A binder for this site must cover exposed nonpolar side chains on neighbouring helices while accommodating the charged and polar groups around them. Burying hydrocarbon is generally favourable, but a polar group stripped of water needs a new partner. The target is a DUF3293 domain-containing protein from Roseobacteraceae. Every structure and binding effect described here is computed, not measured.

Target sequence: MDPSDVSSEKVAAYEATHYQVGSGTDAFVMRVGKFSANLNALFERNEKDCAIFITAFNPLGETQGIEANEEAQSRLYEQLCAITEVVIEGVGADPTGAWPPEASYLALGVDQKMAEHLGRSFRQDVVLWAGADAVPRLLFLR

Starting minibinder, 71 residues: ERFRWRRLDRDERALLAALQFFANFVRPAYEEFRASGDAGGRAEFIEDVIEAFDIALYFYDYVPDREERRQ

The predicted pose of the binder on its target:
Amino acid sequence: MDPSDVSSEKVAAYEATHYQVGSGTDAFVMRVGKFSANLNALFERNEKDCAIFITAFNPLGETQGIEANEEAQSRLYEQLCAITEVVIEGVGADPTGAWPPEASYLALGVDQKMAEHLGRSFRQDVVLWAGADAVPRLLFLR
Amino acid sequence: ERFRWRRLDRDERALLAALQFFANFVRPAYEEFRASGDAGGRAEFIEDVIEAFDIALYFYDYVPDREERRQ
């Protein structure tokens, strides 16, 4: 959907989403428009100044079987690992539980132009991106 | 040296990644074009392919020379 096709309901859902990074005691959550001290610390520790949070599940908004989604995630992971050494598993989650969690990746050192290219290549409506200020924001791709 | 399943150098990794990116971009665009069924769809698809080339070149240059460790 071009920018005019993304409904206000979808935008609100993305803004409500918890973007979970990692697992265990080092895990943290990012929110659209909110400074993330944990993301900032990752930037400093790894000498990076930007990051993408992205999934390859259900491209074009079309439901796919688990094998197709896992194959797409594998291609995404390989593409991310080709351009950065810092790729961390994540999950996009609805805090109300209205929709199932989506396996995702946080990748550091991916500038906004590359993030937009990746999102469009995997036919995603939106990706989350943060620059040096460690404030994640939505990049609308369709 | 023998060409077996040796470790790829940066340029080889960059080329493979760029080709994978190009294919990931173009195939769905082609399927969208085929579904459109009109001449306007053809022009749009050609623009997508041109864009895919530009992006693949950007992706190729973006691949770091990480495995050689820079001082």

The binder's first helix lies along target Arg75, Gln79, Ser121 and Arg123. Its second helix and the following loop cover target Ile83, Met114 and His117. Each design is made from the best so far, called the reference, and compared with it. Substituted residues are always the binder's, and their contact partners the target's.

The first design, F21W/F25N, alters the first helix, where Phe21 rests against Gln79 and Ser121, and Phe25 meets Ser121 and Arg123. Carrying these substitutions, the binder is predicted to bind less well, so the starting design remains the reference. No reliable pose emerges. Tryptophan may be too bulky, or asparagine too polar.

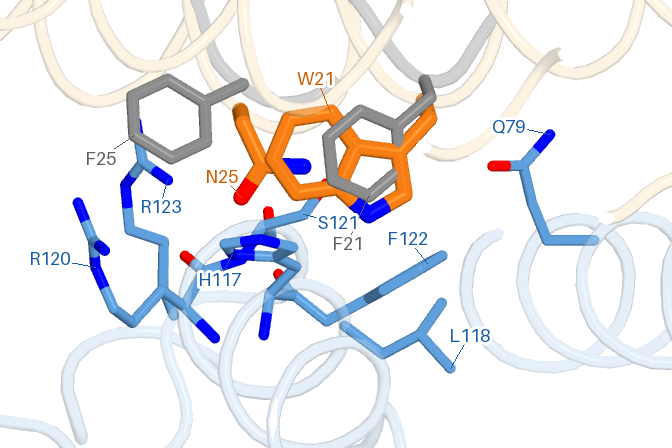
F21W/F25N on the earlier pose, with old side chains gray, new ones orange, and target residues, including Gln79, Ser121 and Arg123, blue. Only one of the repeated predictions is pictured each time, with dashes for its possible hydrogen bonds; the discussion ignores those that don't recur across predictions.

In W5Y/Q20L, loop residue Trp5 has no lasting partner, and first-helix Gln20 only grazes Glu78 and Gln79. The model suggests much higher affinity, and this becomes the reference. Leu20 settles against both residues, while Tyr5 just brushes Glu78. The binder shifts, bringing its Leu16 and Ala17 onto target Ala82. Leucine plausibly helps by covering the methylene groups of the target's polar side chains, although its effect is not isolated.

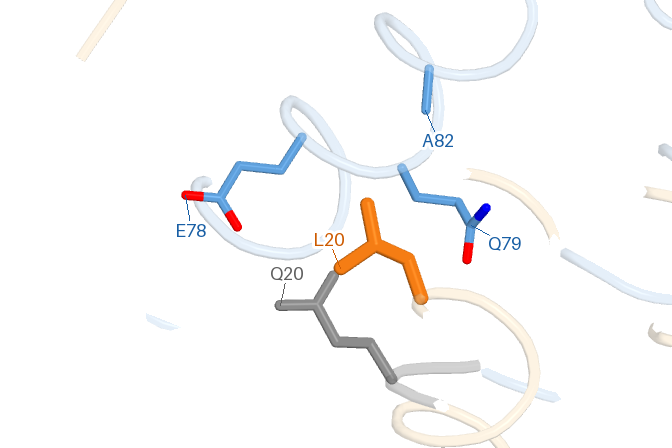
Q20L beside target Glu78, Gln79 and Ala82.

Y5R/R13I/R27W/E68H replaces Tyr5, near Glu78; Arg13, hydrogen-bonded to the Cys81 backbone; Arg27, salt-bridged to Glu71; and the unengaged third-helix Glu68. This variant's predicted affinity is far below that of the reference. It cannot be placed with confidence, so lost polar contacts along the first helix are only a possible cause.

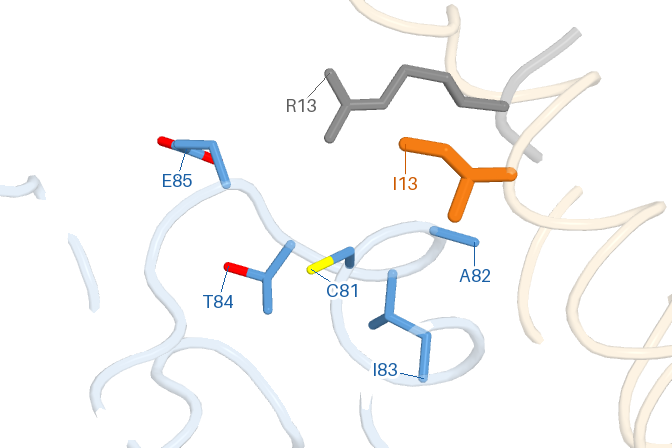
R13I on the earlier pose, near target Cys81, Ala82 and Glu85.

N24E/E32D/Y62F changes Asn24, which hydrogen-bonds to Arg75, Gln79 and Ser121; Glu32, paired with Arg123; and loop residue Tyr62, which covers Ile83 and Met114 and bonds to the Gly109 and Asp111 backbone. With these substitutions, predicted binding weakens. Glu24 gains a salt bridge to Arg75, but the shorter Asp32 hardly reaches Arg123, and Phe62 lacks the hydroxyl for those backbone bonds. The losses may together outweigh the gain.

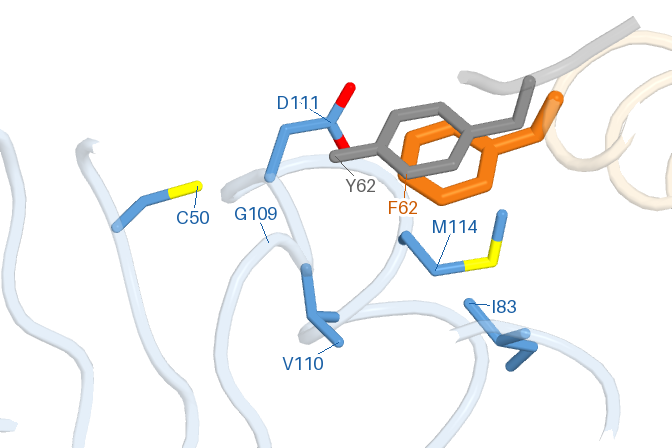
Y62F among target Ile83, Gly109, Asp111 and Met114.

In R7K/P28N/F59V, Arg7 is free of the target, Pro28 leans on Arg123, and second-helix Phe59 sits among Ile83, Met114, His117 and Leu118. The model puts affinity lower than before. The pose shifts and Asn28 bonds to the Ser121 backbone, but Val59 reaches only Met114. Valine is probably too small for this largely nonpolar patch.

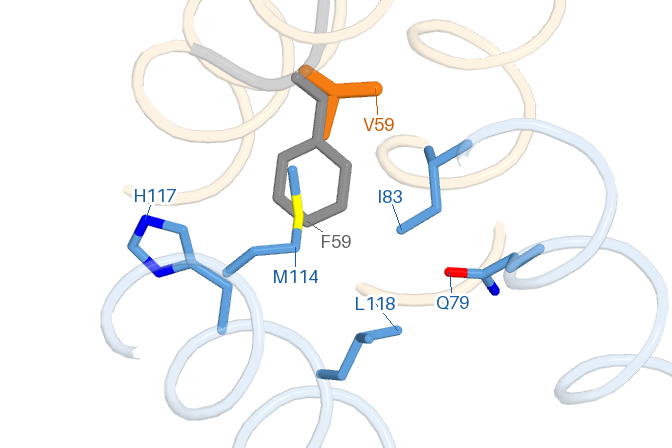
F59V facing target Ile83, Met114, His117 and Leu118.

N24E/P28N/I55A replaces the hydrogen-bonding Asn24, Pro28 beside Arg123, and second-helix Ile55, which lies against His117. For this variant, computed affinity falls below the reference. Glu24 pairs with Arg75, Asn28 bonds to the Ser121 backbone, and Ala55 still meets His117. However, the backbone at binder Ala17 and Phe21 loses its hydrogen bonds to target Gln79, which may offset the attractive local contacts.

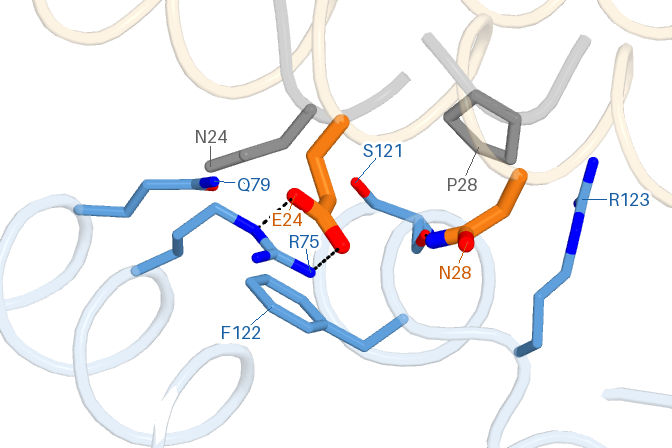
N24E/P28N near target Arg75, Gln79, Ser121 and Arg123.

R4W/R27E/E32D/P64A alters the unengaged Arg4, the salt-bridging Arg27 and Glu32, and loop residue Pro64, which touches Thr84 and Gly109. Carrying them, the binder is predicted to bind about as well, and the reference stays. Trp4 skims Glu78, Asp32 keeps the Arg123 bridge this time, and Glu27 and Ala64 have no steady partners. The lost contacts may be minor, or balanced by new ones such as binder Tyr5 against target Cys81.

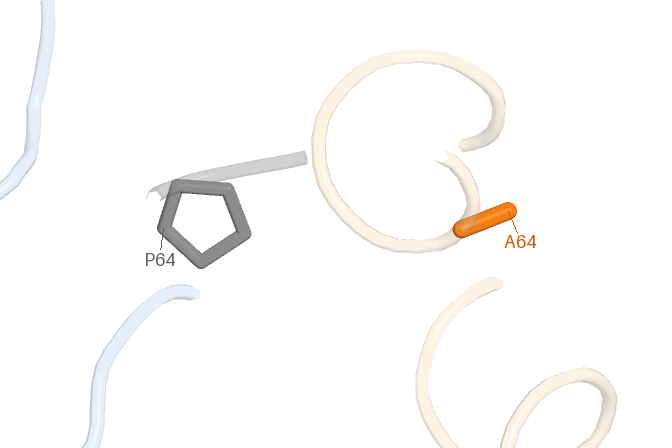
P64A, with the old binder laid onto the new pose and no target residue close enough to draw.

A17S/N24F changes Ala17, which sits against Ala82 and bonds through its backbone to Gln79, and Asn24, the partner of Arg75, Gln79 and Ser121. The model suggests a large drop in affinity. Ser17 still touches Ala82, and Phe24 lies on Arg75 and Gln79, but the hydrogen bonds at both positions disappear. Covering polar groups without satisfying them is a likely cost.

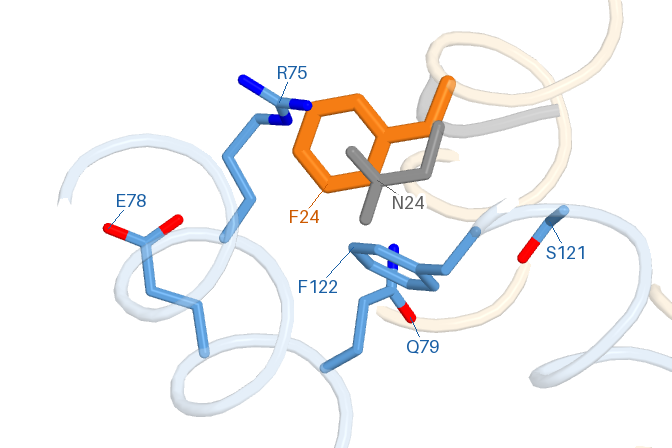
N24F beside target Arg75, Gln79 and Ser121.

In F21W/D65S/E68K, Phe21 contacts Gln79, His117 and Ser121, loop residue Asp65 pairs with Lys48 near the like-charged Glu85, and Glu68 has no partner. This variant's predicted affinity is much lower, with no dependable pose. Trp21 has now appeared in two unfavourable designs, suggesting crowding, though neither tests it alone.

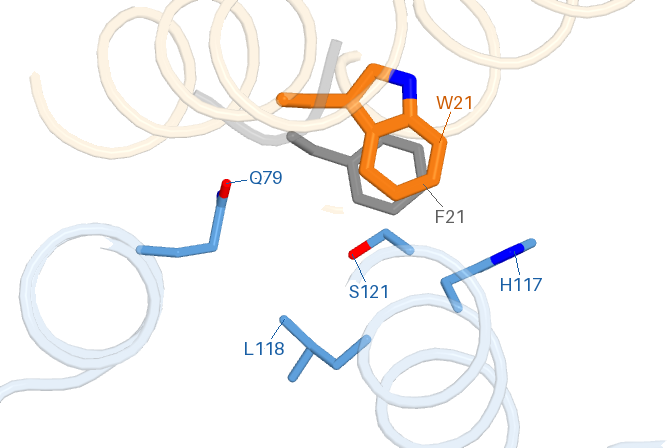
F21W among target Gln79, His117, Leu118 and Ser121.

R27Q/E68R removes Arg27, which lies between the attracting Glu71 and the repelling Arg75, and reverses the charge of the unengaged Glu68. With this pair, predicted binding is impaired. Neither new residue holds a contact. The lost salt bridge is an incomplete explanation, since an earlier design lost it with no net predicted penalty.

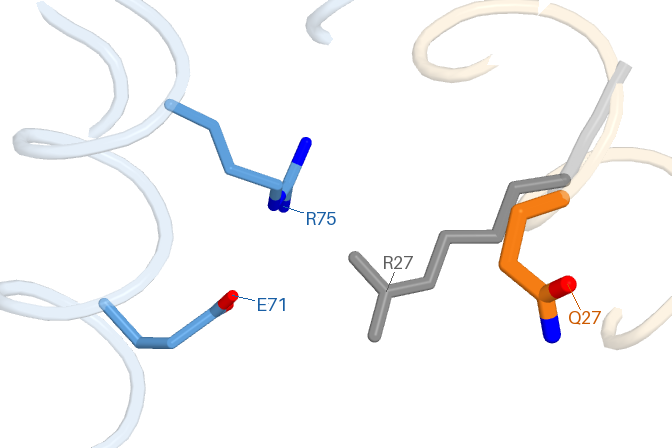
R27Q near target Glu71 and Arg75.

R13M/P28I/F59W/E68H replaces Arg13 at the Cys81 backbone, Pro28 at Arg123, Phe59 in the patch around Met114, and the free Glu68. Modelled affinity ends up far lower, and the binder's placement is uncertain. Tryptophan may overfill the space that valine underfills, but the accompanying substitutions could also be responsible.

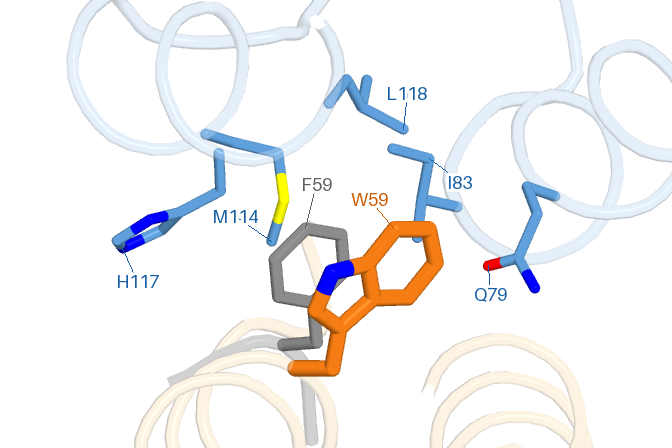
F59W facing target Ile83, Met114, His117 and Leu118.

F21I/F25M/P28N/I55A changes Phe21, against His117 and Ser121; Phe25, now only brushing Ser121; Pro28, against Arg123; and Ile55, against His117. This variant has higher predicted affinity and becomes the reference. Ile21 and Ala55 retain contact with His117, Met25 touches the target lightly, and Asn28 hydrogen-bonds to Arg123 and the Ser121 backbone. Binder Asn24 also gains bonds to target Ser121. P28N and I55A appeared together in an unfavourable design, so context seems to matter: smaller residues at 21 and 25 may let this polar network settle.

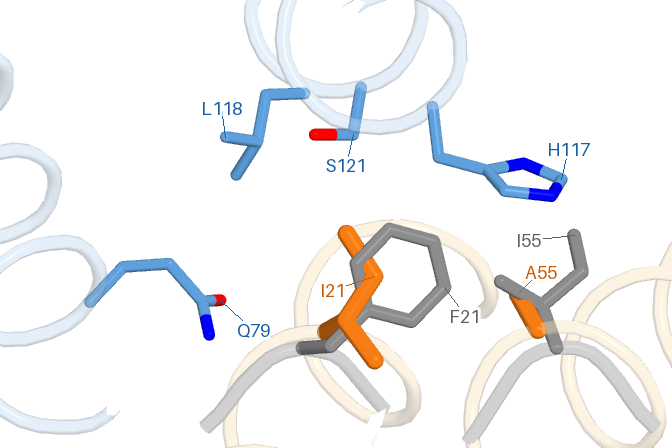
F21I/I55A near target Gln79, His117 and Ser121.

L16Y/L20I/N24L runs along the first helix, where Leu16 covers Ala82, Leu20 covers Glu78 and Gln79, and Asn24 bonds to Arg75 and Ser121. Carrying it, the binder is expected to bind more weakly. It adopts a different pose, with Tyr16 disengaged, Ile20 grazing Ala82, and Leu24 on Glu78 and Gln79. Leu24 thus takes over the former partners of Leu20, suggesting that the helix has slipped out of register.

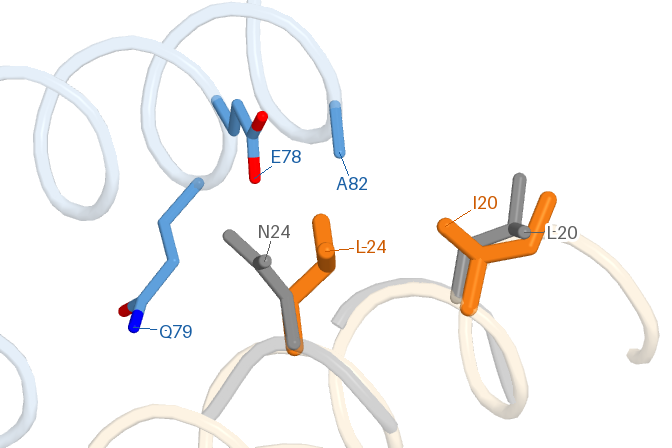
L20I/N24L near target Glu78, Gln79 and Ala82, with the old binder laid onto the new pose.

In L16M/A17T/I21W/E31H, Leu16 and Ala17 meet Ala82, Ile21 meets Gln79 and His117, and Glu31 pairs with Arg123. The model suggests sharply reduced affinity and offers no trustworthy pose. Crowding by Trp21 again fits, and the branched threonine may also suit a close helical contact poorly.

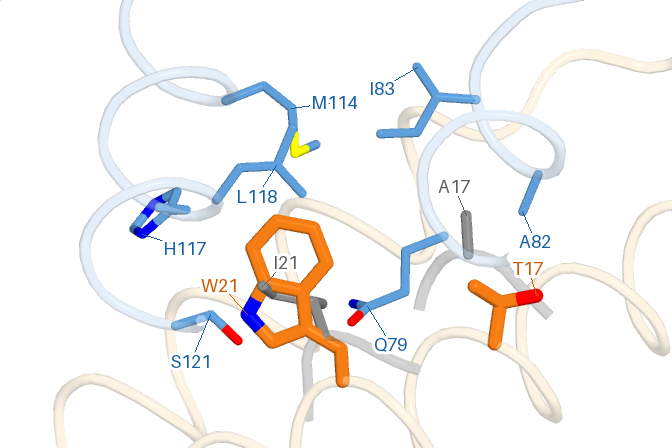
A17T/I21W beside target Gln79, Ala82, His117 and Ser121.

R6H/R13A/R66Q replaces Arg6 and Arg66, both without steady partners, and Arg13, which skims the stretch from Cys81 to Glu85. This variant's computed affinity is lower than the reference's. Ala13 only brushes Ala82, while Gln66 bonds to the Ile83 backbone. Reduced coverage at 13 or lost positive charge might matter, but the contacts give no clear explanation.

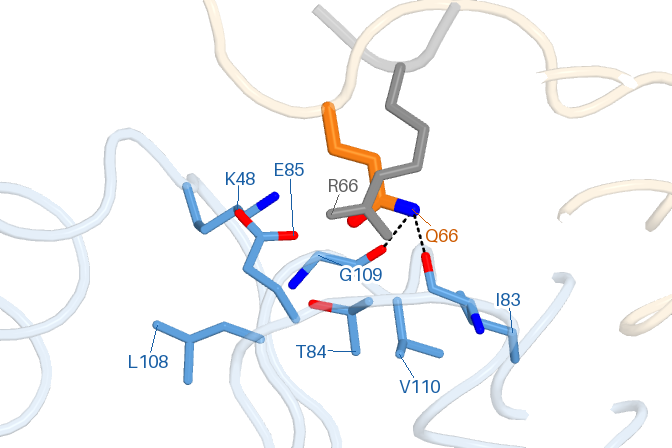
R66Q near target Lys48, Ile83 and Glu85.

L16I/L20F/A55G/Y62I alters Leu16 on Ala82, Leu20 on Glu78 and Gln79, Ala55 on His117, and Tyr62 among Ile83, Gly109, Asp111 and Met114. With these substitutions, predicted binding is severely impaired, and no convincing pose is found. Reshaping several contacts probably spoils the fit, and glycine may loosen the second helix.

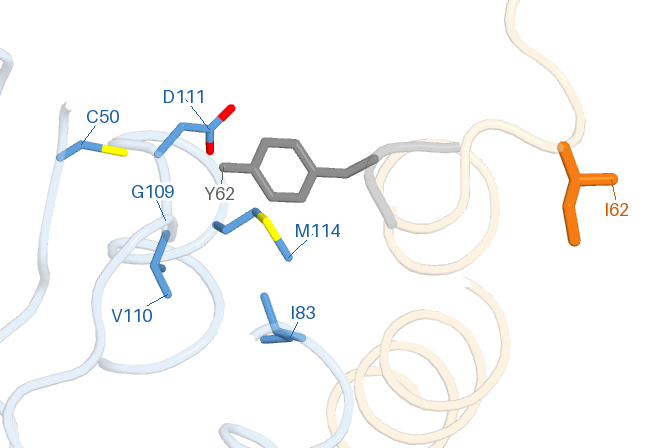
Y62I on the earlier pose, among target Ile83, Gly109, Asp111 and Met114.

E1Q/Y62F changes the unengaged Glu1 and removes the Tyr62 hydroxyl, which bonds to the Gly109 backbone. The model leaves affinity about where it was, and the reference is kept. Phe62 still lies against Ile83, Asp111 and Met114, suggesting that the ring matters more than its hydroxyl. The earlier setback involving Y62F may therefore owe more to its companions or its context.

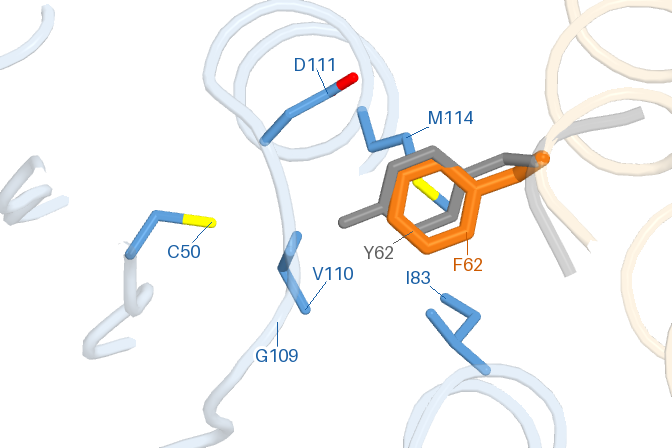
Y62F beside target Ile83, Gly109, Asp111 and Met114.

In R13W/N24E/D54E, Arg13 lightly touches the region around Ala82, Asn24 bonds to Arg75 and Ser121, and second-helix Asp54 has no partner. This variant's predicted affinity is higher, making it the reference. Trp13 rests on Ala82, Glu24 forms a salt bridge to Arg75 while contacting Ser121 and Phe122, and Glu54 stays free. Binder Arg69 also pairs with target Asp49. Unlike the earlier N24E designs, this one keeps the backbone bonds from binder positions 17 and 21 to target Gln79, which may allow the salt bridge to pay off.

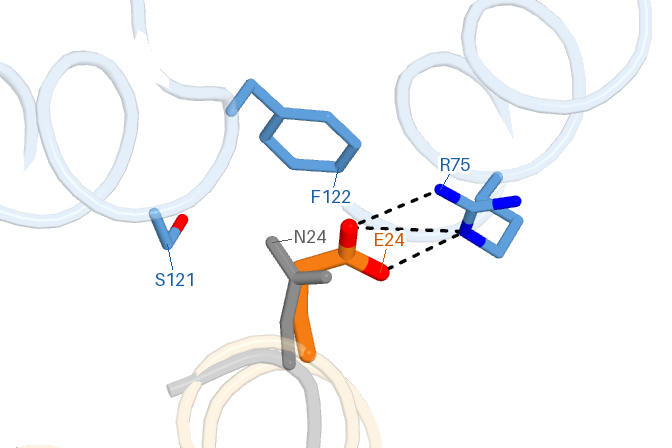
N24E beside target Arg75, Ser121 and Phe122.

L16R/P64L replaces Leu16, against Ala82, and Pro64, against Gly109. Carrying both, the binder is predicted to bind far more weakly, so the reference stands. Neither new residue keeps a contact, and the pose shifts, separating binder Ala17 from target Gln79 and Ala82. Since an earlier design tolerated losing Pro64, a charge at the nonpolar contact of position 16 is the likelier cause, though leucine at 64 could contribute.

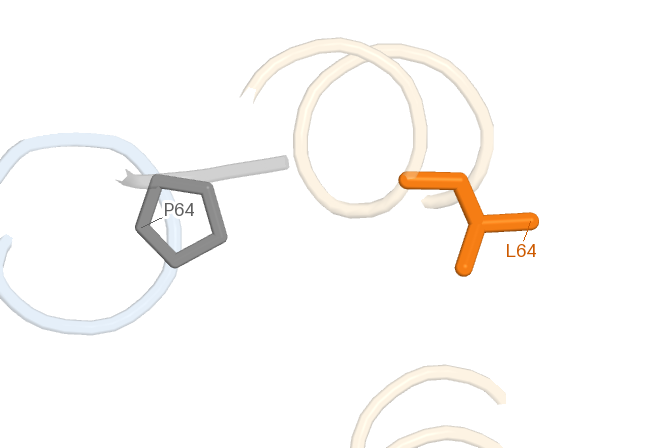
P64L, with the old binder laid onto the new pose and no target residue near enough to show.

The best design overall carries W5Y/R13W/Q20L/F21I/N24E/F25M/P28N/D54E/I55A. It has a confidently modelled interface and is predicted to bind far better than the start.

Final sequence: ERFRYRRLDRDEWALLAALLIFAEMVRNAYEEFRASGDAGGRAEFIEDVIEAFEAALYFYDYVPDREERRQ

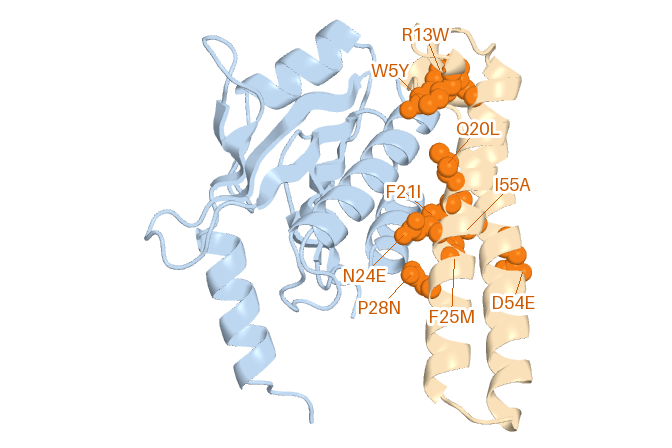
The final complex, with the target pale blue, the binder pale orange, and side chains that differ from the start as orange spheres.

Against this target, the predictions favour a first helix that runs from nonpolar to polar. Binder Trp13, Leu16 and a small Ala17 surround target Ala82, Leu20 covers target Glu78 and Gln79, and the backbone at 17 and at a moderately sized Ile21 bonds to target Gln79. Farther along, binder Glu24 pairs with target Arg75, Asn28 bonds to target Ser121 and Arg123, and an acidic residue at 32 meets that same Arg123. Glu24 and Asn28 appear helpful only with suitable neighbours.

On the second helix and its loop, the predictions favour aromatic rings: binder Phe59 and a tyrosine or phenylalanine at 62 over target Ile83 and Met114, beside the never-varied Tyr58. Alanine can suffice at 55. Designs fare poorly with tryptophan at 21, a much smaller or larger residue at 59, a nonpolar residue at 24, a charge at 16, or replacements for Ala17 and Leu20. Because all these substitutions come in combinations, each preference is an inference from the predicted pattern.